Q: Which surface of the target does this antibody Fv cover?

A: The target is the molybdopterin synthase sulfur carrier subunit from an unclassified Spirochaetota. The Fv covers a strand, the loop after it and one face of the adjoining helix. The structures, and whether a mutation helps or harms binding, are computed rather than measured.

Q: Here is the target: MKITIKTFASLRDAAGFDEKEIIVPEGITIDEVVRRLSVSFEGLAARKGSLLYAVNEEYARPDTVLAEGDILAMFPPVSGG

And the starting Fv, numbered sequentially along each chain: VH: EVQLVESGGSVVQPGRALRLSCAASGISLSNYFLYWVRQAPGKGLEWLGYIFSEGGNIYYADSVKGRFTISRDNSKNTLYLQMNSLRIEDTAVYYCAKEFVSETSSFFAMDVWGQGTTVTVSS VL: QSVLTQPRSVSGSPGQSVTISCTGTSSDVGRFSFVSWYQQHPGKAPKFMIYDDSNRASGVPDRFSGSKSGNTASLIISGLQAEDEADYYCSSVGSSNTIVFGGGTQLTVL

Folding the sequences together gives this model.
Amino acid sequence: MKITIKTFASLRDAAGFDEKEIIVPEGITIDEVVRRLSVSFEGLAARKGSLLYAVNEEYARPDTVLAEGDILAMFPPVSGG
Amino acid sequence: EVQLVESGGSVVQPGRALRLSCAASGISLSNYFLYWVRQAPGKGLEWLGYIFSEGGNIYYADSVKGRFTISRDNSKNTLYLQMNSLRIEDTAVYYCAKEFVSETSSFFAMDVWGQGTTVTVSS
Amino acid sequence: QSVLTQPRSVSGSPGQSVTISCTGTSSDVGRFSFVSWYQQHPGKAPKFMIYDDSNRASGVPDRFSGSKSGNTASLIISGLQAEDEADYYCSSVGSSNTIVFGGGTQLTVL
Repeated sequence: MKITIKTFASLRDAAGFDEKEIIVPEGITIDEVVRRLSVSFEGLAARKGSLLYAVNEEYARPDTVLAEGDILAMFPPVSGG
Repeated sequence: EVQLVESGGSVVQPGRALRLSCAASGISLSNYFLYWVRQAPGKGLEWLGYIFSEGGNIYYADSVKGRFTISRDNSKNTLYLQMNSLRIEDTAVYYCAKEFVSETSSFFAMDVWGQGTTVTVSS
Repeated sequence: QSVLTQPRSVSGSPGQSVTISCTGTSSDVGRFSFVSWYQQHPGKAPKFMIYDDSNRASGVPDRFSGSKSGNTASLIISGLQAEDEADYYCSSVGSSNTIVFGGGTQLTVL
């Protein structure tokens, strides 16, 4: 299935992309997509444990299952301070 | 160099169980989907299943569903196939394989294969 | 159940071109997408040749090419060489996240 990944804020620079379409197996979760992207994009690998996610503009947990045409937004954490 | 090596194949009687292992060297498997494929003597390739990099999601071929269990231990860089209730038709060479990853590729390609381990089920 | 149809065997002479076909056979296999090709010499593990219908894997000679049109994929081997004699398998995504192989094609170089 085809999904769209969007990165926001400082994550754009770390990941090296703003928006990217990828082709993934049906039933894939957010955390599996992130693990795959971490192989290709080193800046993302360094941050993957701290990211926040939204699917189609709704906040989502890493174990959320994605569907055809979903837009996965990825954000750096809110400042911890 | 990246290598996958299967082990655990042997000659067993019908109804018995075997556990196969697939150990990787030259690469960490933790970020890759992993596959089991078998090939009966003189026959073609048969996909058996795959397991996601986290090890939570596993998909099986109908021919083995309920009898075979795929698992992985990322800390040991190893994939496993637990085969229960073995039948004569499970006689085959069993291969493990790693997903191919590139910016432009899909999840459905298997780029590195082991050399296989032979399971013979006979009375 | 997804089933991919390949000819049982094909043959060609050194220097010629051969085409190995791979056809999806029903609407239940209707995904017929992300076609990959693998080469297998006797007694050896399969070797990764083509992915995503037409992309060559690293180290695969230019004389191997892949294409897909409709429900049929093709592996084209030009400039046929003796070492190309092997079995060739296509694979595709089936239904419900399954992977399906073709039955395999034995290529003989005469």

Taking that as the template, tell me what heavy S53→W + V101→M + F107→L does to affinity.

A: It lowers predicted affinity. In the template, heavy V101 rests against target R36 and V39, heavy F107 covers target V24, P25, I28 and R36, and heavy S53 grazes target R35. The mutant has no reliable pose, and no single mutation can be blamed.

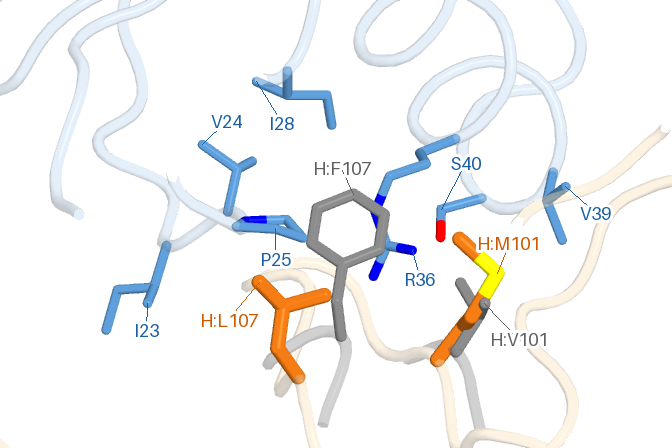
Heavy F107→L + V101→M near target P25, R36 and V39, with old side chains gray, new ones orange and target residues blue. These views use one predicted model apiece and draw its polar contacts as dashes; some don't hold up in repeat predictions, and the text doesn't count them.

Q: True or false: heavy F33→Y changes binding very little.

A: False; modelled binding deteriorates. Heavy F33, in CDR-H1, only brushes target E32. The added hydroxyl may be hard to accommodate, but the mutant's placement is too uncertain to tell.

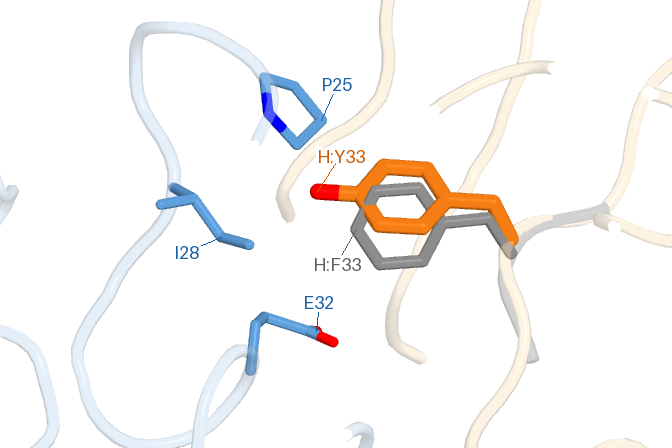
Heavy F33→Y, laid onto the template's pose, near target P25, I28 and E32.

Q: Would switching to heavy N31→D + S102→W + F107→D improve our hit?

A: No, it is a predicted setback, with no dependable pose. Heavy N31 and S102 make only glancing contacts, whereas heavy F107 lies on a largely nonpolar patch. Aspartate plausibly suits that patch poorly, though its effect is not isolated.

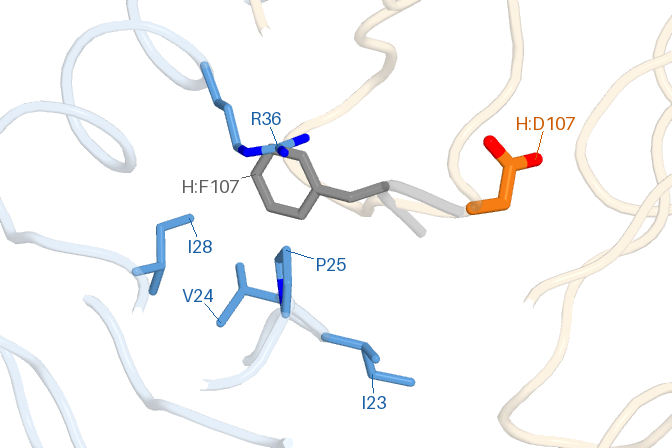
Heavy F107→D near target V24, P25, I28 and R36.

Q: Where does heavy F52→Q stand relative to the template?

A: About level in predicted binding, so the template stays. Glutamine in CDR-H2 leans on target E32 as the ring does. Heavy F107 also picks up target I23, and light N97 meets target P25.

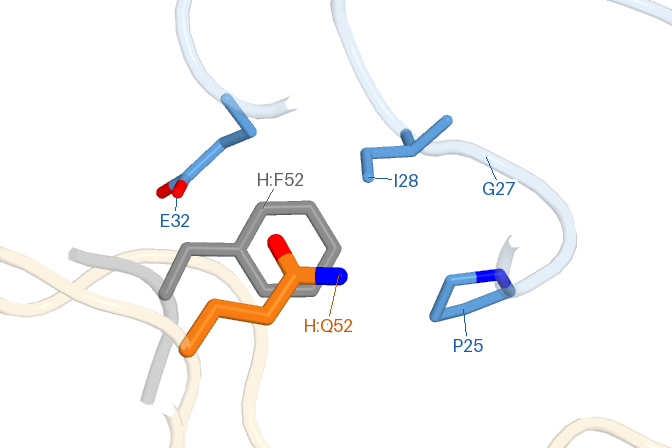
Heavy F52→Q near target I28 and E32.

Q: Is heavy N57→D a gain-of-affinity mutation?

A: No, computed affinity is essentially unchanged, and it is not kept. Heavy N57 has no stable partner, and aspartate just skims target G27. Heavy S53 gains a hydrogen bond to target R35, while heavy F107 loses target I28.

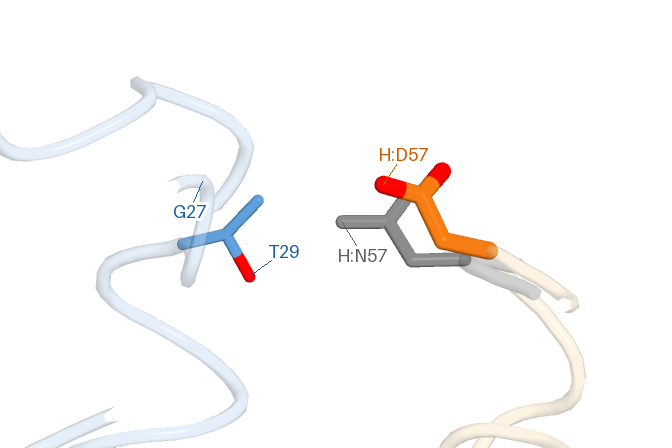
Heavy N57→D near target G27 and T29.

Q: Does binding survive heavy N31→Y + F52→K + E54→Q intact?

A: No, it is predicted to weaken. Of these positions, only heavy F52 makes firm contact, with target E32. The mutant cannot be placed reliably, so the cause stays open.

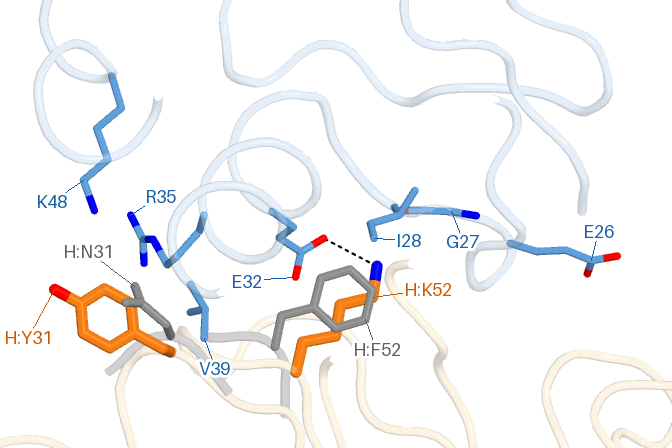
Heavy F52→K + N31→Y near target E32, R35 and V39.

Q: Tell me what heavy N57→K does to affinity.

A: It raises predicted affinity, and this mutant becomes the template. The lysine only grazes target E26, but the pose shifts: heavy Y50 and F52 settle against target P25, and heavy Y59 hydrogen-bonds to the backbone of target E26. Positive charge near that glutamate may encourage the shift, which would fit aspartate bringing no gain.

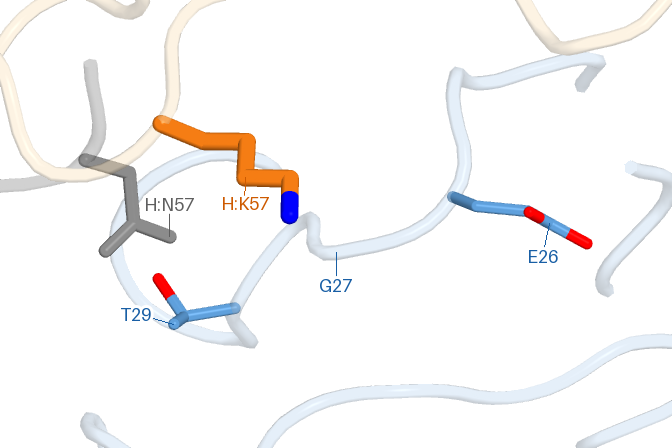
Heavy N57→K near target E26, G27 and T29.

Q: True or false: heavy Y59→R makes little difference.

A: False; computed binding deteriorates sharply, leaving no trustworthy pose. The tyrosine's rigid ring probably holds its hydroxyl against the backbone of target E26 in a way flexible arginine cannot copy.

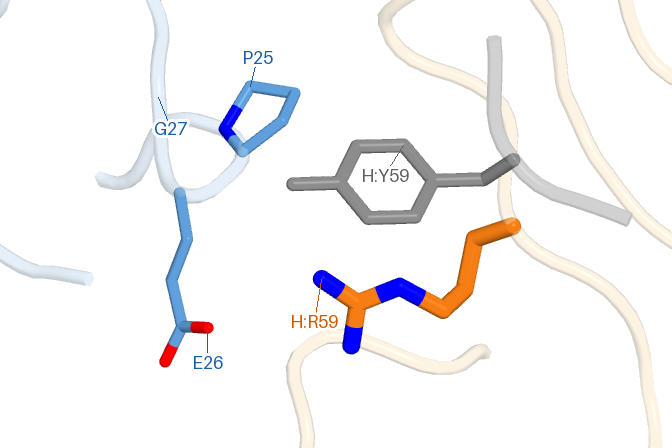
Heavy Y59→R near target P25, E26 and G27.

Q: Would light F34→Y improve our hit?

A: No, it is a lateral move in the predictions, and the template stays. Either ring in CDR-L1 sits against target I23, so the hydroxyl seems to add little.

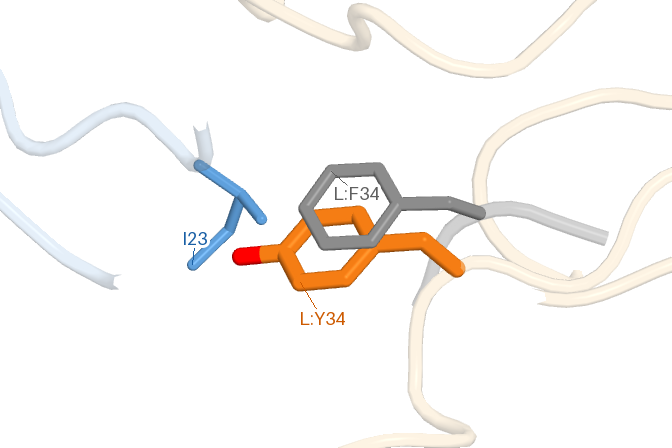
Light F34→Y beside target I23.

Q: Where does heavy E99→D + S102→R + T104→G stand?

A: Ahead in predicted binding, making it the new template. Within CDR-H3, heavy D99 keeps the salt bridge to target R36, and heavy R102, like the serine, only brushes target S40. Heavy G104 bonds through its backbone to target R36, where threonine has no lasting contact. Glycine's flexibility may allow this, but the mutations share the credit.

Elsewhere, the backbone of heavy S30 gains a hydrogen bond to target R35, and heavy Y50 leaves target P25. Heavy E54 trades its salt bridge with target R35 for contact with the like-charged target E32.

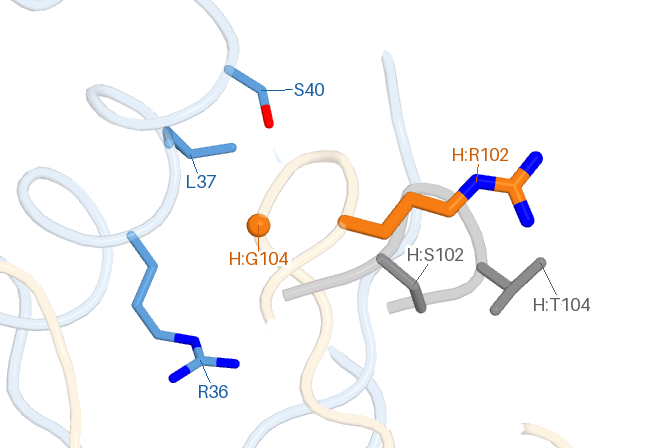
Heavy T104→G + S102→R near target R36, L37 and S40, with the earlier binder laid onto the mutant's pose.

Q: Does heavy S30→I + K57→N + G104→T gain affinity?

A: No, expected affinity falls steeply. Heavy positions 30 and 104 lose their backbone hydrogen bonds to target R35 and R36, while heavy 57 has no stable contact either way. New CDR-H3 contacts with target I23, R36 and V39 apparently cannot compensate. Two of these mutations undo adopted changes, but their separate costs are unknown.

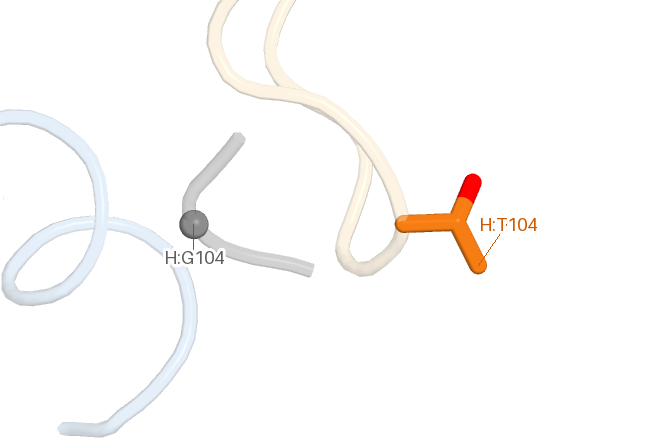
Heavy G104→T, with the template laid onto the mutant's pose and no target residue close enough to draw.

Q: Does binding survive heavy N31→D alone?

A: No, it weakens greatly in the model, with no settled pose. Heavy N31 now lies against target R35. An aspartate beside arginine looks attractive, so the contacts do not explain this loss.

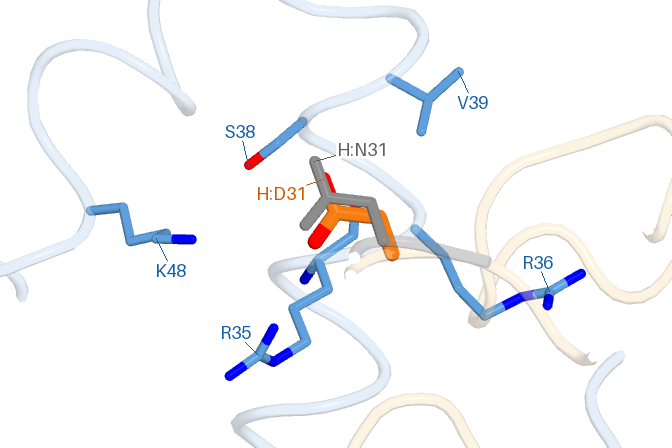
Heavy N31→D, laid onto the template's pose, near target R35, V39 and K48.

Q: Tell me what light N97→S does to affinity.

A: It raises computed affinity and joins the template. Asparagine in CDR-L3 merely skims target P25 and E26, whereas serine hydrogen-bonds to that glutamate's backbone, perhaps because the shorter side chain fits better. Heavy E54 also regains its salt bridge with target R35 and stops pressing on target E32.

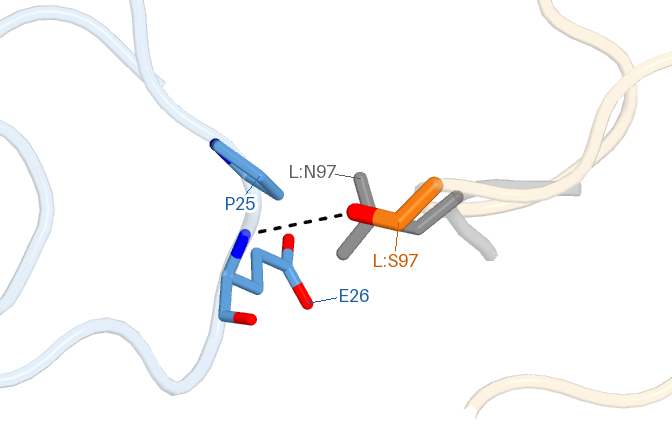
Light N97→S near target P25 and E26.

Q: True or false: heavy F33→I hardly alters binding.

A: False; predicted binding drops a long way, and the pose becomes uncertain. Heavy F33 now nestles against target P25 and R36. A flat ring suits both proline and arginine, and branched isoleucine probably cannot replace that surface.

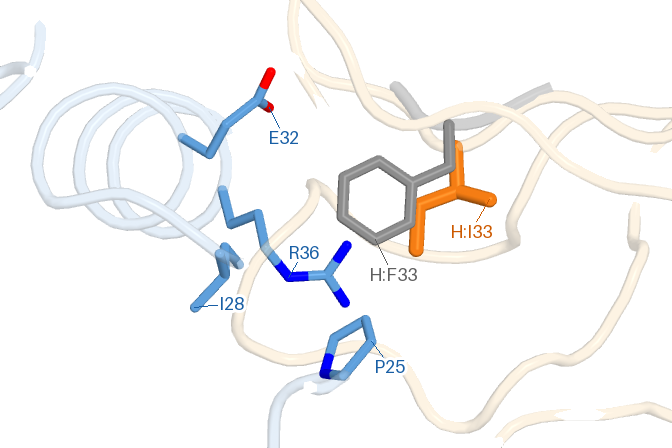
Heavy F33→I, laid onto the template's pose, near target P25 and R36.

Q: Would heavy Y32→I be an improvement?

A: No, it is a large predicted setback. Heavy Y32 covers target V39, and the mutant finds no convincing pose. Being hydrophobic is apparently not enough; the ring's reach or shape may matter.

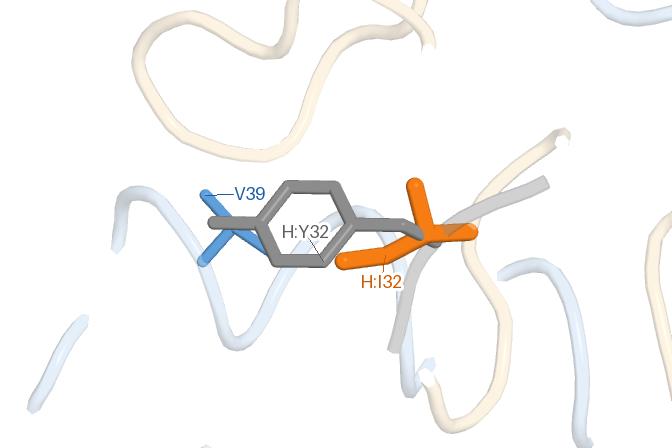
Heavy Y32→I, laid onto the template's pose, beside target V39.

Q: Where does heavy N31→Y + F52→L + G104→F stand?

A: Behind the template in modelled binding. Heavy position 31 moves from target R35 to V39, and heavy L52 retains only target E32. Heavy F104 reaches target F17, K20, I22, L37 and F41 but gives up the backbone bond to target R36. Heavy E103 loses its salt bridge to target K20, and heavy S105 and S106 lose their bonds to target I23. The new contacts seem not to repay these losses.

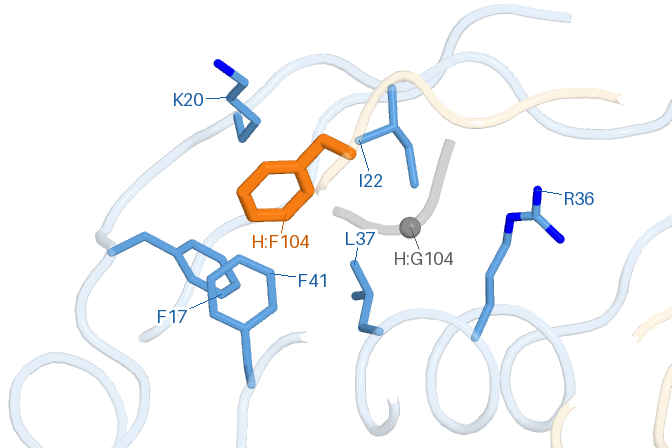
Heavy G104→F among target F17, K20, I22, L37 and F41.

Q: Is heavy D99→S + S105→R + F108→K a gain in affinity?

A: No, it greatly reduces predicted affinity, with no reliable pose. It replaces the acid paired with target R36, the hydroxyl bonded to the backbone of target I23 and the ring on target P25. Any of those could matter.

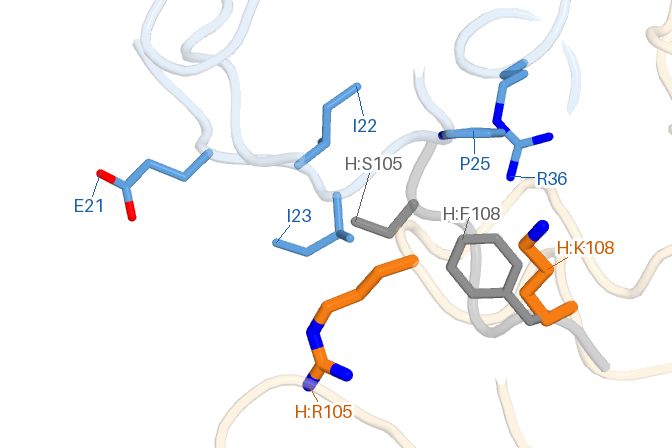
Heavy S105→R + F108→K, laid onto the template's pose, near target I23, P25 and R36.

Q: Does binding survive heavy F52→L on its own?

A: No, it is expected to weaken. The ring spans target P25, G27, I28 and E32, while leucine reaches only the last. Heavy Y50, K57 and Y59 pick up contacts on the target loop, apparently not enough. Glutamine may be tolerated in the starting Fv because the ring covers less there.

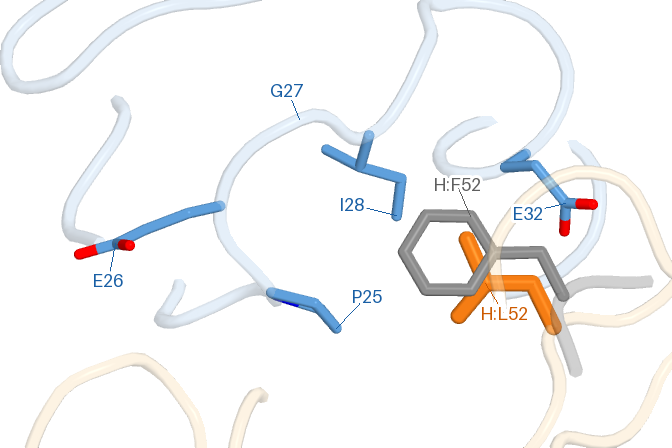
Heavy F52→L near target P25, G27, I28 and E32.

Q: Which design comes out best overall?

A: The one carrying heavy N57→K + E99→D + S102→R + T104→G and light N97→S. It is predicted to bind far better than the start, with a confidently modelled interface.

Its sequence is: VH: EVQLVESGGSVVQPGRALRLSCAASGISLSNYFLYWVRQAPGKGLEWLGYIFSEGGKIYYADSVKGRFTISRDNSKNTLYLQMNSLRIEDTAVYYCAKDFVREGSSFFAMDVWGQGTTVTVSS VL: QSVLTQPRSVSGSPGQSVTISCTGTSSDVGRFSFVSWYQQHPGKAPKFMIYDDSNRASGVPDRFSGSKSGNTASLIISGLQAEDEADYYCSSVGSSSTIVFGGGTQLTVL

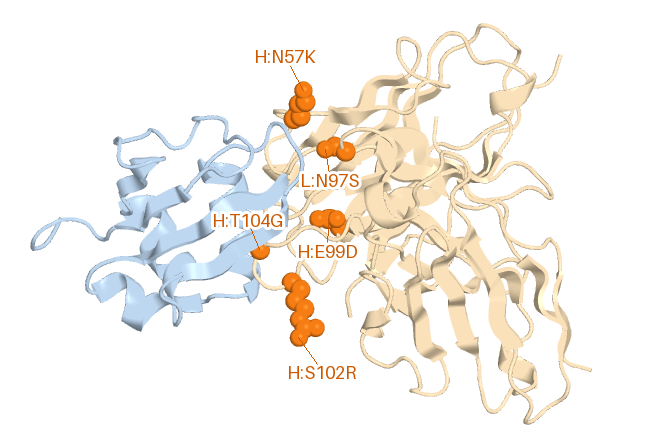
The final complex, with the target pale blue, the binder pale orange and side chains that differ from the start as orange spheres.

Q: What does this target want from a binder?

A: The predictions favor aromatic rings on its nonpolar spots: heavy F33, F52 and F108 around target P25, heavy Y32 on target V39, and light F34 or Y34 on target I23. They favor hydroxyls at heavy Y59 and light S97 for the backbone of target E26, with lysine at heavy 57.

Along the helix, the favored design pairs acidic heavy D99 and E54 with target R36 and R35. Its CDR-H3 bridges heavy E103 to target K20 and uses small residues at heavy 104 to 106 to hydrogen-bond with target R36 and I23.

The predictions argue against aliphatic replacements for the rings at heavy 32, 33 and 52, and against tyrosine at heavy 33, arginine at heavy 59 or aspartate at heavy 31. Bulk at heavy 104 also looks unfavorable, though that evidence comes only from combined mutations.